Mutations at the interface of a minibinder and a Salinisphaera antitoxin-domain protein

Target sequence: METEARIEDVVELLGLEGGKQQGYSRLWLAHQIAEGLPITAVDRVASIVFEEQKHLFGMIVSDATMKRRRKDKKPLSPENSERVERVARVWTVARDVFGGDDKSRRFMFKPHMLLDGKVPMEVAALNDVGADAVESLLGRLKYGSAA

Starting binder sequence: HHDDDERRVEIRFIIIVFEEMLKLLRQALKAAKNGNGGVSKSSLRKVYKKLRRAQQEFIELFADSDDDIQLFAEEAFQELFNLYKALVDIVNSQ

Predicted starting complex, target first:
């Protein structure tokens, strides 16, 4: 079994209001993603996860998309919201495994042989299967077998 | 200075990489012994690049690990390089 991100950590990373009152429900989070994540959640992921590597955030949501959504004061599309949530989710697992931001970034932003030379952040952002692959590797590091 | 949980992640990284590289080396060896023309030079170079990449990844992630972890990693990668050299010798003898 794979190591799973704690939904509380994902909701808090995204800064989503109401998550605590909803008991950190996965159903509630699914609805938030379907309605579109607020720009503030995107800003938090860019700042917290990427930090000095913010220039790479365009691989998750393009600069042009962000400009349009800020100008129109609209949330992200469901598709882009799903990508941002996957990034947040995999990041919280990496933080749990490595215990700190620095090693988590070194893992997430560098090519890895165990992912066929791909960058884990890029793999996680591709789709749910990619995110699951990165989480599975992190779980093997944390527990020595599939969780 | 690393606690037991940190050391376990470091050791597991080394073991997982070692097992994956062994798998790749065994696959290449079986292909060399069963093949009609042997393993291409480009295939051998790809295996070498993966091994060097894995060694570099350990350094980038865990350069701050304790000396005994560093020694374990050095011994593991040396064994993998020795196996790679043996594979090259087998392929070149065909």
């Amino acid at each position: 079994m794979e190591t799973e991100a704690r939904i509380e950590d994902v909701v808090e990373l995204l800064g989503l209001e109401g998550g605590k009152q909803q008991g950190y429900s996965r159903l509630w989070l699914a609805h938030q993603i379907a309605e579109g994540l607020p720009i503030t959640a995107v800003d938090r992921v860019a700042s917290i996860v990427f930090e000095e590597q913010k220039h790479l955030f365009g691989m998750i949501v393009s600069d042009a998309t962000m400009k349009r959504r800020r100008k129109d004061k609209k949330p992200l599309s469901p598709e882009n919201s799903e990508r941002v949530e996957r990034v947040a989710r995999v990041w919280t697992v990496a933080r749990d495994v490595f215990g700190g931001d620095d090693k988590s970034r070194r893992f997430m932003f560098k090519p890895h042989m165990l992912l066929d030379g791909k960058v884990p952040m890029e793999v996680a952002a591709l789709n749910d299967v990619g995110a699951d692959a990165v989480e599975s590797l992190l779980g093997r590091l944390k527990y020595g077998s599939a969780a | 200075h690393h606690d037991d949980d940190e050391r376990r992640v470091e050791i597991r990284f080394i073991i997982i990489v070692f097992e994956e590289m062994l798998k790749l080396l065994r696959q290449a060896l079986k292909a060399a012994k069963n093949g009609n023309g042997g393993v291409s030079k480009s295939s051998l170079r790809k295996v070498y690049k993966k091994l060097r990449r894995a060694q570099q990844e350990f350094i980038e992630l865990f350069a701050d690990s304790d000396d005994d972890i560093q020694l374990f990693a050095e011994e593991a990668f040396q064994e993998l390089f020795n196996l790679y050299k043996a594979l090259v010798d087998i392929v070149n003898s065909q």

The target was an antitoxin Xre/MbcA/ParS toxin-binding domain-containing protein from an unclassified Salinisphaera, possibly a single domain of it, and the binder was a 94-residue minibinder. All structures and binding outcomes described here were computed, not measured.

The site on the target combined nonpolar helical residues (Val97, Phe98, Phe107 and Leu141) with a loop bearing Pro111, His112, Met113, Leu114 and Asp116. It also included the basic residues Lys103, Arg106 and Lys110. In the starting design, helix 1 of the binder ran from the target's Val97 and Leu141 to the loop, and helix 2 ran from the loop toward Arg106 and Phe98. Each mutant was made from, and compared with, the best design so far, termed the parent.

With V9M in helix 1, the binder's affinity for the target was predicted to fall. Val9 had rested against the target's Val97, Phe98 and Leu141. Methionine lost Val97, and binder Arg12 lost its hydrogen bond to the Leu141 backbone, although binder Lys50 gained a salt bridge to target Asp116. The longer side chain may have fitted this patch less well than compact valine. The parent was kept.

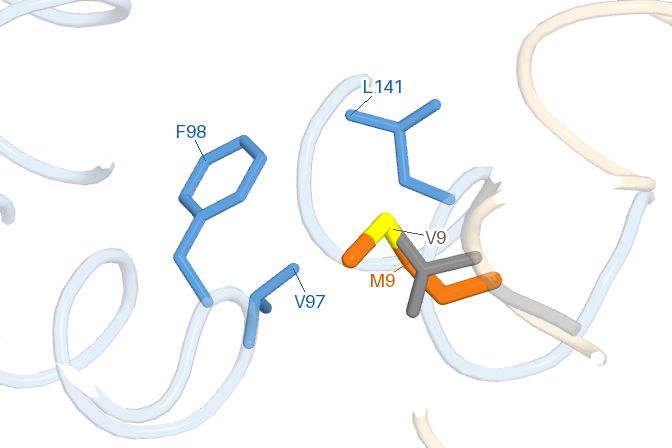
V9M beside target Val97, Phe98 and Leu141, with the old side chain in gray, the new one in orange and target residues in blue. Dashes in these pictures mark polar contacts in a single prediction; only those that persist from model to model count as bonds in the text.

For binding to the target, L61V in helix 2 was predicted to be harmful. Leu61 had lain against the target's Arg106, Phe107 and His112, whereas Val61 made only a hydrogen bond from its backbone to Arg106. Valine was probably too short to cover the same surface, and a new salt bridge from binder Asp64 to Arg106 did not compensate. The mutation was dropped.

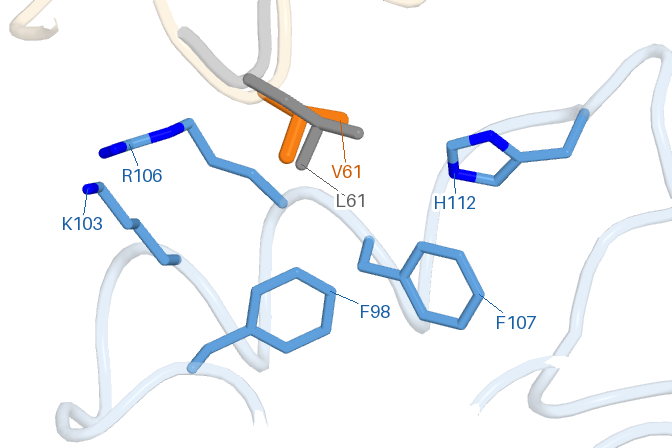
L61V with target Phe98, Lys103, Arg106, Phe107 and His112.

The computed change in binding for E20K together with E60D was an increase. In helix 1, Glu20 had touched the target's Met113 and Leu114; Lys20 kept Leu114 and formed a salt bridge with Asp116. In helix 2, the backbone hydrogen bond from Glu60 to target Arg106 gave way to a salt bridge between Asp60 and target Lys110. Both mutations paired opposite charges, but neither was tested alone, so their contributions could not be separated. This mutant became the parent.

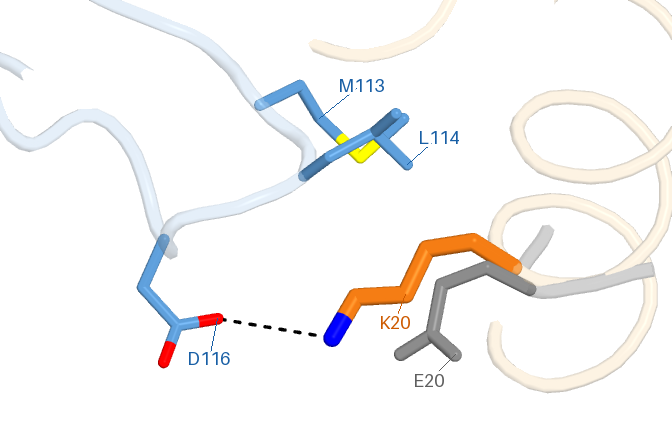
E20K with target Met113, Leu114 and Asp116.

When the new parent carried L61V, its predicted affinity fell sharply. Val61 touched target Phe107 and bonded to Arg106 through its backbone, but lacked leucine's packing against Arg106 and His112. The salt bridge from binder Asp60 to target Lys110 also disappeared, which may explain the larger penalty. New salt bridges from binder Glu6 and Glu10 to target Lys103 did not offset these losses, and Leu61 was retained.

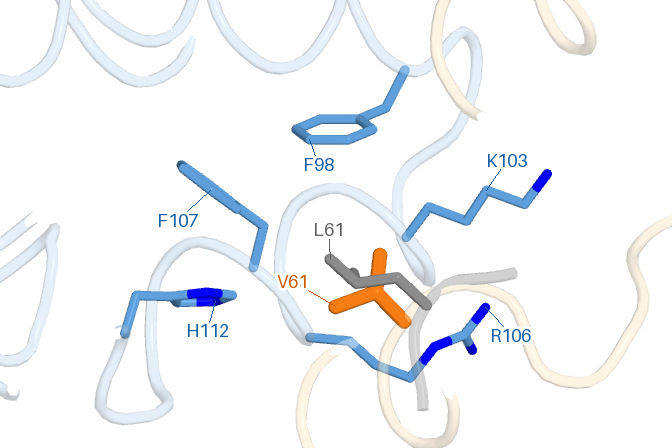
L61V among target Phe98, Lys103, Arg106, Phe107 and His112.

For modelled binding, V9L was detrimental. Leu9 kept valine's contacts with target Val97 and Leu141 and added Phe98, which Val9 did not reach in this parent. Further along helix 1, however, Arg12 lost its hydrogen bond and packing with target Leu141, and Phe13 lost contact with target Leu114. As with methionine, extra bulk seemed to disturb neighbouring contacts. The parent was unchanged.

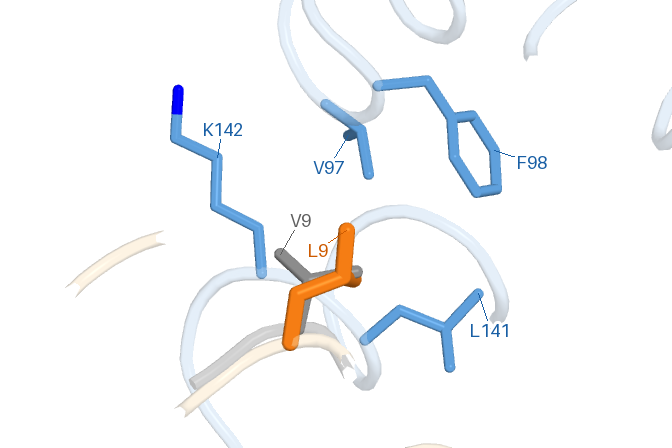
V9L with target Val97, Phe98, Leu141 and Lys142.

The predicted effect of R12N, in helix 1, was an increase in binding. Arg12 had hydrogen-bonded to the backbone of target Leu141 and Lys142 and lain across Leu141, Tyr143 and Gly144. Asn12 kept only the bond and packing with Leu141. Elsewhere, binder Ile16 reached Leu141 and binder Glu19 bonded to target Ser145, while the bridge from Lys20 to target Asp116 was lost. A short amide may have satisfied the target backbone while letting the helix settle closer. R12N was carried forward.

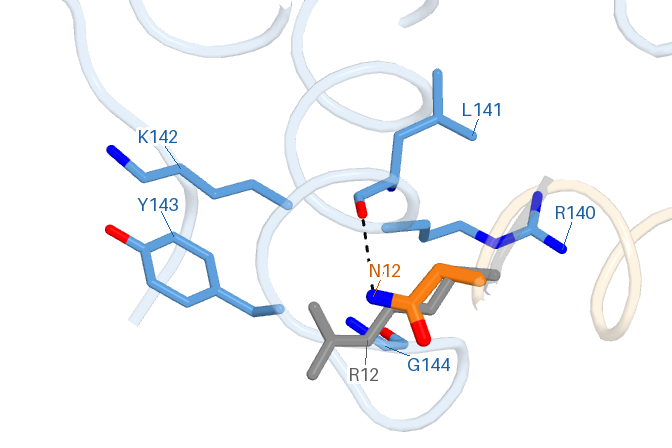
R12N with target Arg140, Leu141, Lys142, Tyr143 and Gly144.

With V9Q and I16R together, affinity was predicted to fall steeply. In the parent, Val9 met the target's Val97, Phe98 and Leu141, and Ile16, on the same face of helix 1, met Leu114, Arg140 and Leu141. The mutant could not be placed reliably on the target, so its contacts were unknown. Burying polar groups against nonpolar residues, or bringing a positive charge near Arg140, could each have been responsible. Both mutations were discarded.

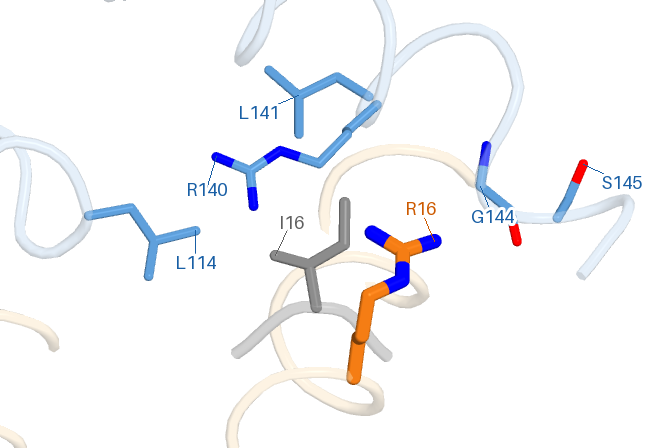
I16R with target Leu114, Arg140, Leu141, Gly144 and Ser145.

For predicted binding, E19Q with L61A was very harmful. In helix 1, Gln19 lost the hydrogen bond to target Ser145 and found no lasting partner. Ala61 only grazed target Arg106, giving up Phe107 and His112, and binder Ile16 parted from target Leu141. The valine mutants suggested that shortening residue 61 accounted for much of the loss, though E19Q may have contributed. The parent was kept.

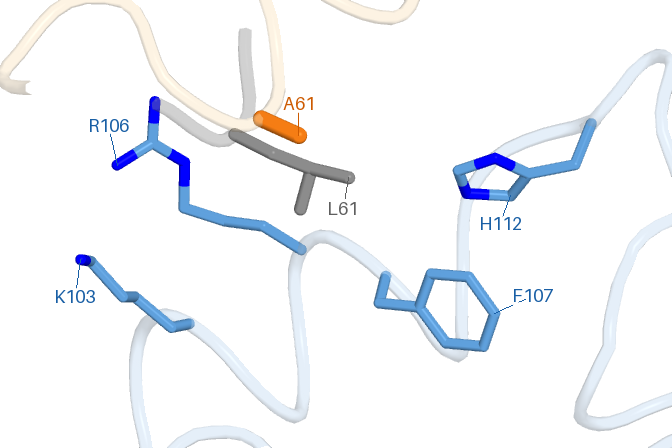
L61A with target Lys103, Arg106, Phe107 and His112.

The computed change in binding for V9I with N12Y was a large decrease. Val9 had occupied the patch formed by target Val97, Phe98 and Leu141, and Asn12 had bonded to the Leu141 backbone. No trustworthy arrangement of the mutant complex emerged. Enlarging side chains a helical turn apart may have crowded Leu141, but neither mutation could be blamed alone, and neither was kept.

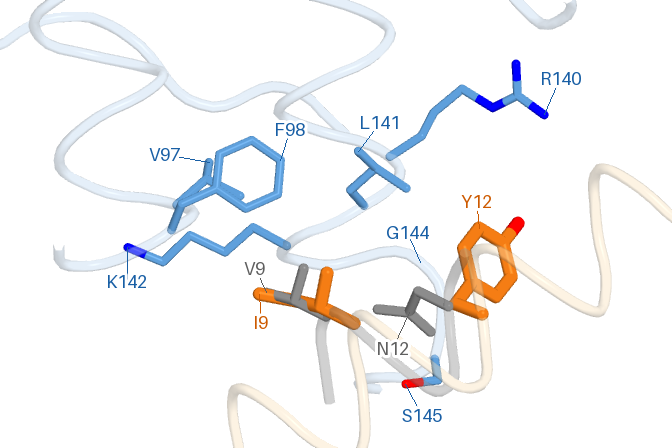
V9I and N12Y with target residues including Val97, Phe98, Arg140 and Leu141.

When L61V was placed in the parent that now contained Asn12, affinity was again predicted to fall. Val61 contacted the target's Arg106 and Phe107 and made a backbone hydrogen bond to Arg106, but did not reach His112. A salt bridge gained between binder Glu6 and target Lys103 did not make up the difference, and leucine stayed.

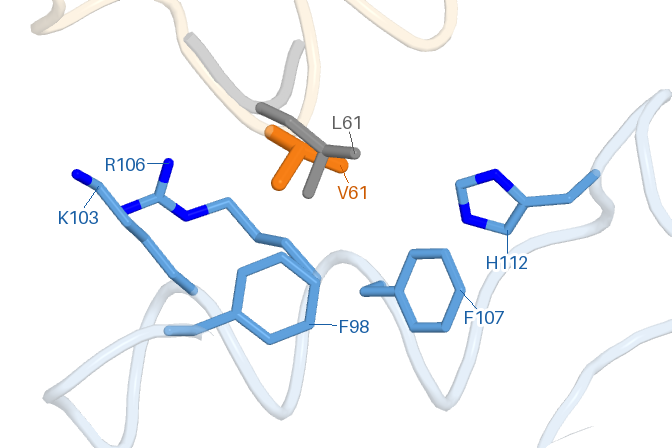
L61V beside target Phe98, Lys103, Arg106, Phe107 and His112.

For binding to the target, F13V in helix 1 was predicted to be severely harmful. Both side chains touched target Leu141, so the local contacts did not explain the result. Among the shifts elsewhere, binder Phe62 lost target Phe98, and binder Asp64 switched its salt bridge from Lys103 to Arg106. The aromatic ring may have filled space that kept both helices seated. The mutant was rejected.

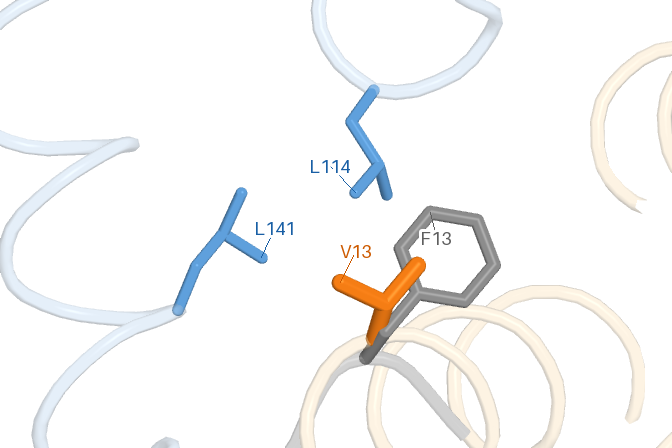
F13V with target Leu114 and Leu141.

The modelled change in binding for E57N, in helix 2, was an increase. Glu57 had lain against target His112 and Met113 and hydrogen-bonded to the Met113 backbone. Asn57 stayed against His112 and bonded to the backbone of both Pro111 and Met113. Unlike a carboxylate, an amide can donate as well as accept hydrogen bonds, which probably suited this loop. Binder Arg53 also gained contact with His112 and Met113, and binder Lys50 paired with target Asp116, while Glu19 lost its bond to target Ser145. This mutant became the parent.

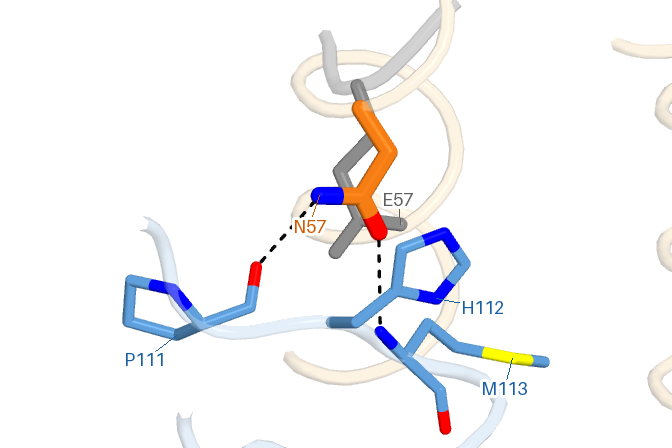
E57N with target Pro111, His112 and Met113.

With L61F, the binder's expected affinity fell a long way. In this parent, Leu61 sat against the target's Phe98, Arg106 and Phe107, with a backbone hydrogen bond to Lys103. Phe61 kept that packing, extended it to Lys103 and moved the bond to Arg106. Further along helix 2, however, Lys50 lost its salt bridge to target Asp116, and Arg53 lost target Pro111 and His112. The bulkier ring may have levered the helix away from the loop. Leu61 was retained.

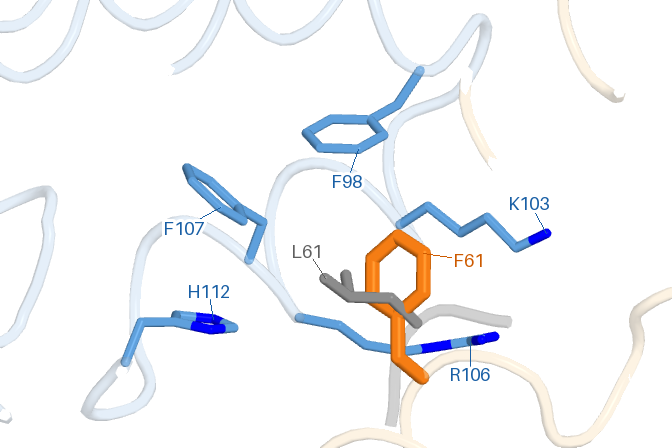
L61F with target Phe98, Lys103, Arg106, Phe107 and His112.

For predicted binding, R53D in helix 2 was of little consequence. Arg53 had stretched across the target's Pro111, His112 and Met113, whereas Asp53 touched only Met113. Tolerance of a shorter, oppositely charged residue suggested that arginine's additional contacts contributed little. The parent was kept.

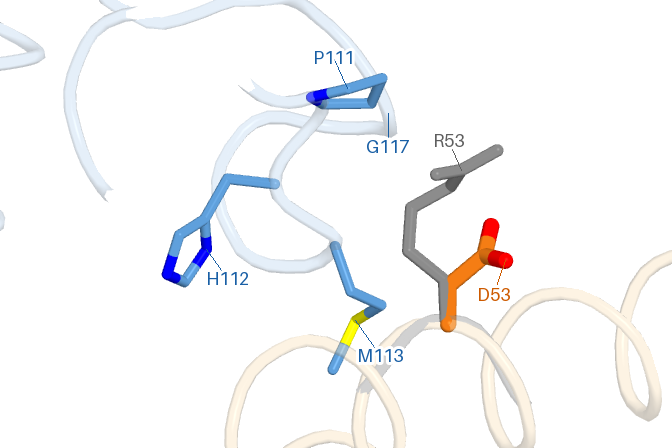
R53D with target Pro111, His112, Met113 and Gly117.

The computed change in binding for D60W with L61Q was negligible. Trp60 gave up the salt bridge to target Lys110 but lay against Arg106 and Lys110 and bonded to the Arg106 backbone. Gln61 preserved leucine's packing with target Phe98, Arg106 and Phe107 and hydrogen-bonded to the backbone of Lys103 and Phe107. Glutamine, being close to leucine in size, may have filled the same space, although a gain from one mutation could have masked a loss from the other. The pair was not carried forward.

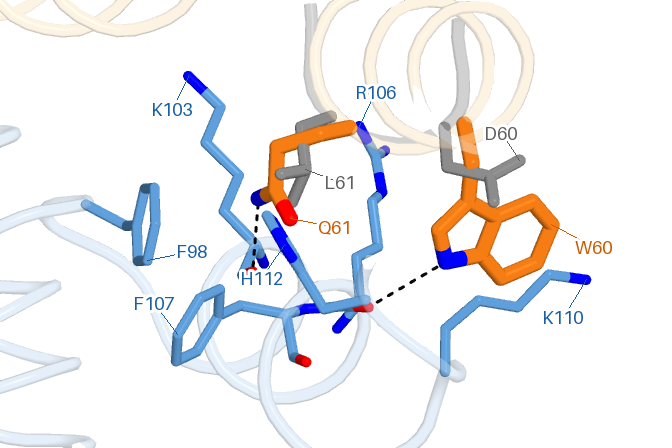
L61Q and D60W with target Phe98, Lys103, Arg106, Phe107, Lys110 and His112.

The best design overall carried R12N, E20K, E57N and E60D, and its predicted binding was far better than that of the starting design.

Final binder sequence: HHDDDERRVEINFIIIVFEKMLKLLRQALKAAKNGNGGVSKSSLRKVYKKLRRAQQNFIDLFADSDDDIQLFAEEAFQELFNLYKALVDIVNSQ

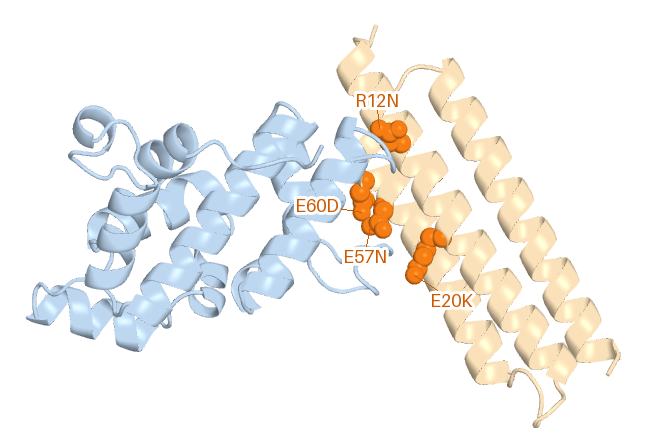
The whole final complex, with the target in pale blue, the binder in pale orange and side chains that differ from the start as orange spheres.

Taken together, the predictions favored a closely fitted nonpolar core. On binder helix 1, this meant a compact valine at position 9 against target Val97 and Leu141, a large aromatic residue at 13, and probably an aliphatic one at 16 between target Leu114 and Leu141. On helix 2, position 61 favored a leucine-sized side chain against target Phe98, Arg106 and Phe107. Around this core, short amides at binder positions 12 and 57 were preferred to the longer charged residues, apparently for bonding to the target backbone at Leu141 and at Pro111 and Met113. Binder Lys20 and Asp60 were favored as a pair, though only the Asp60 salt bridge to target Lys110 persisted in the final design, and position 53 tolerated a charge reversal. The predictions argued against enlarging residue 9, shrinking residue 13, making 9 and 16 polar together, or placing a shorter or much bulkier side chain at 61, even when new salt bridges appeared elsewhere.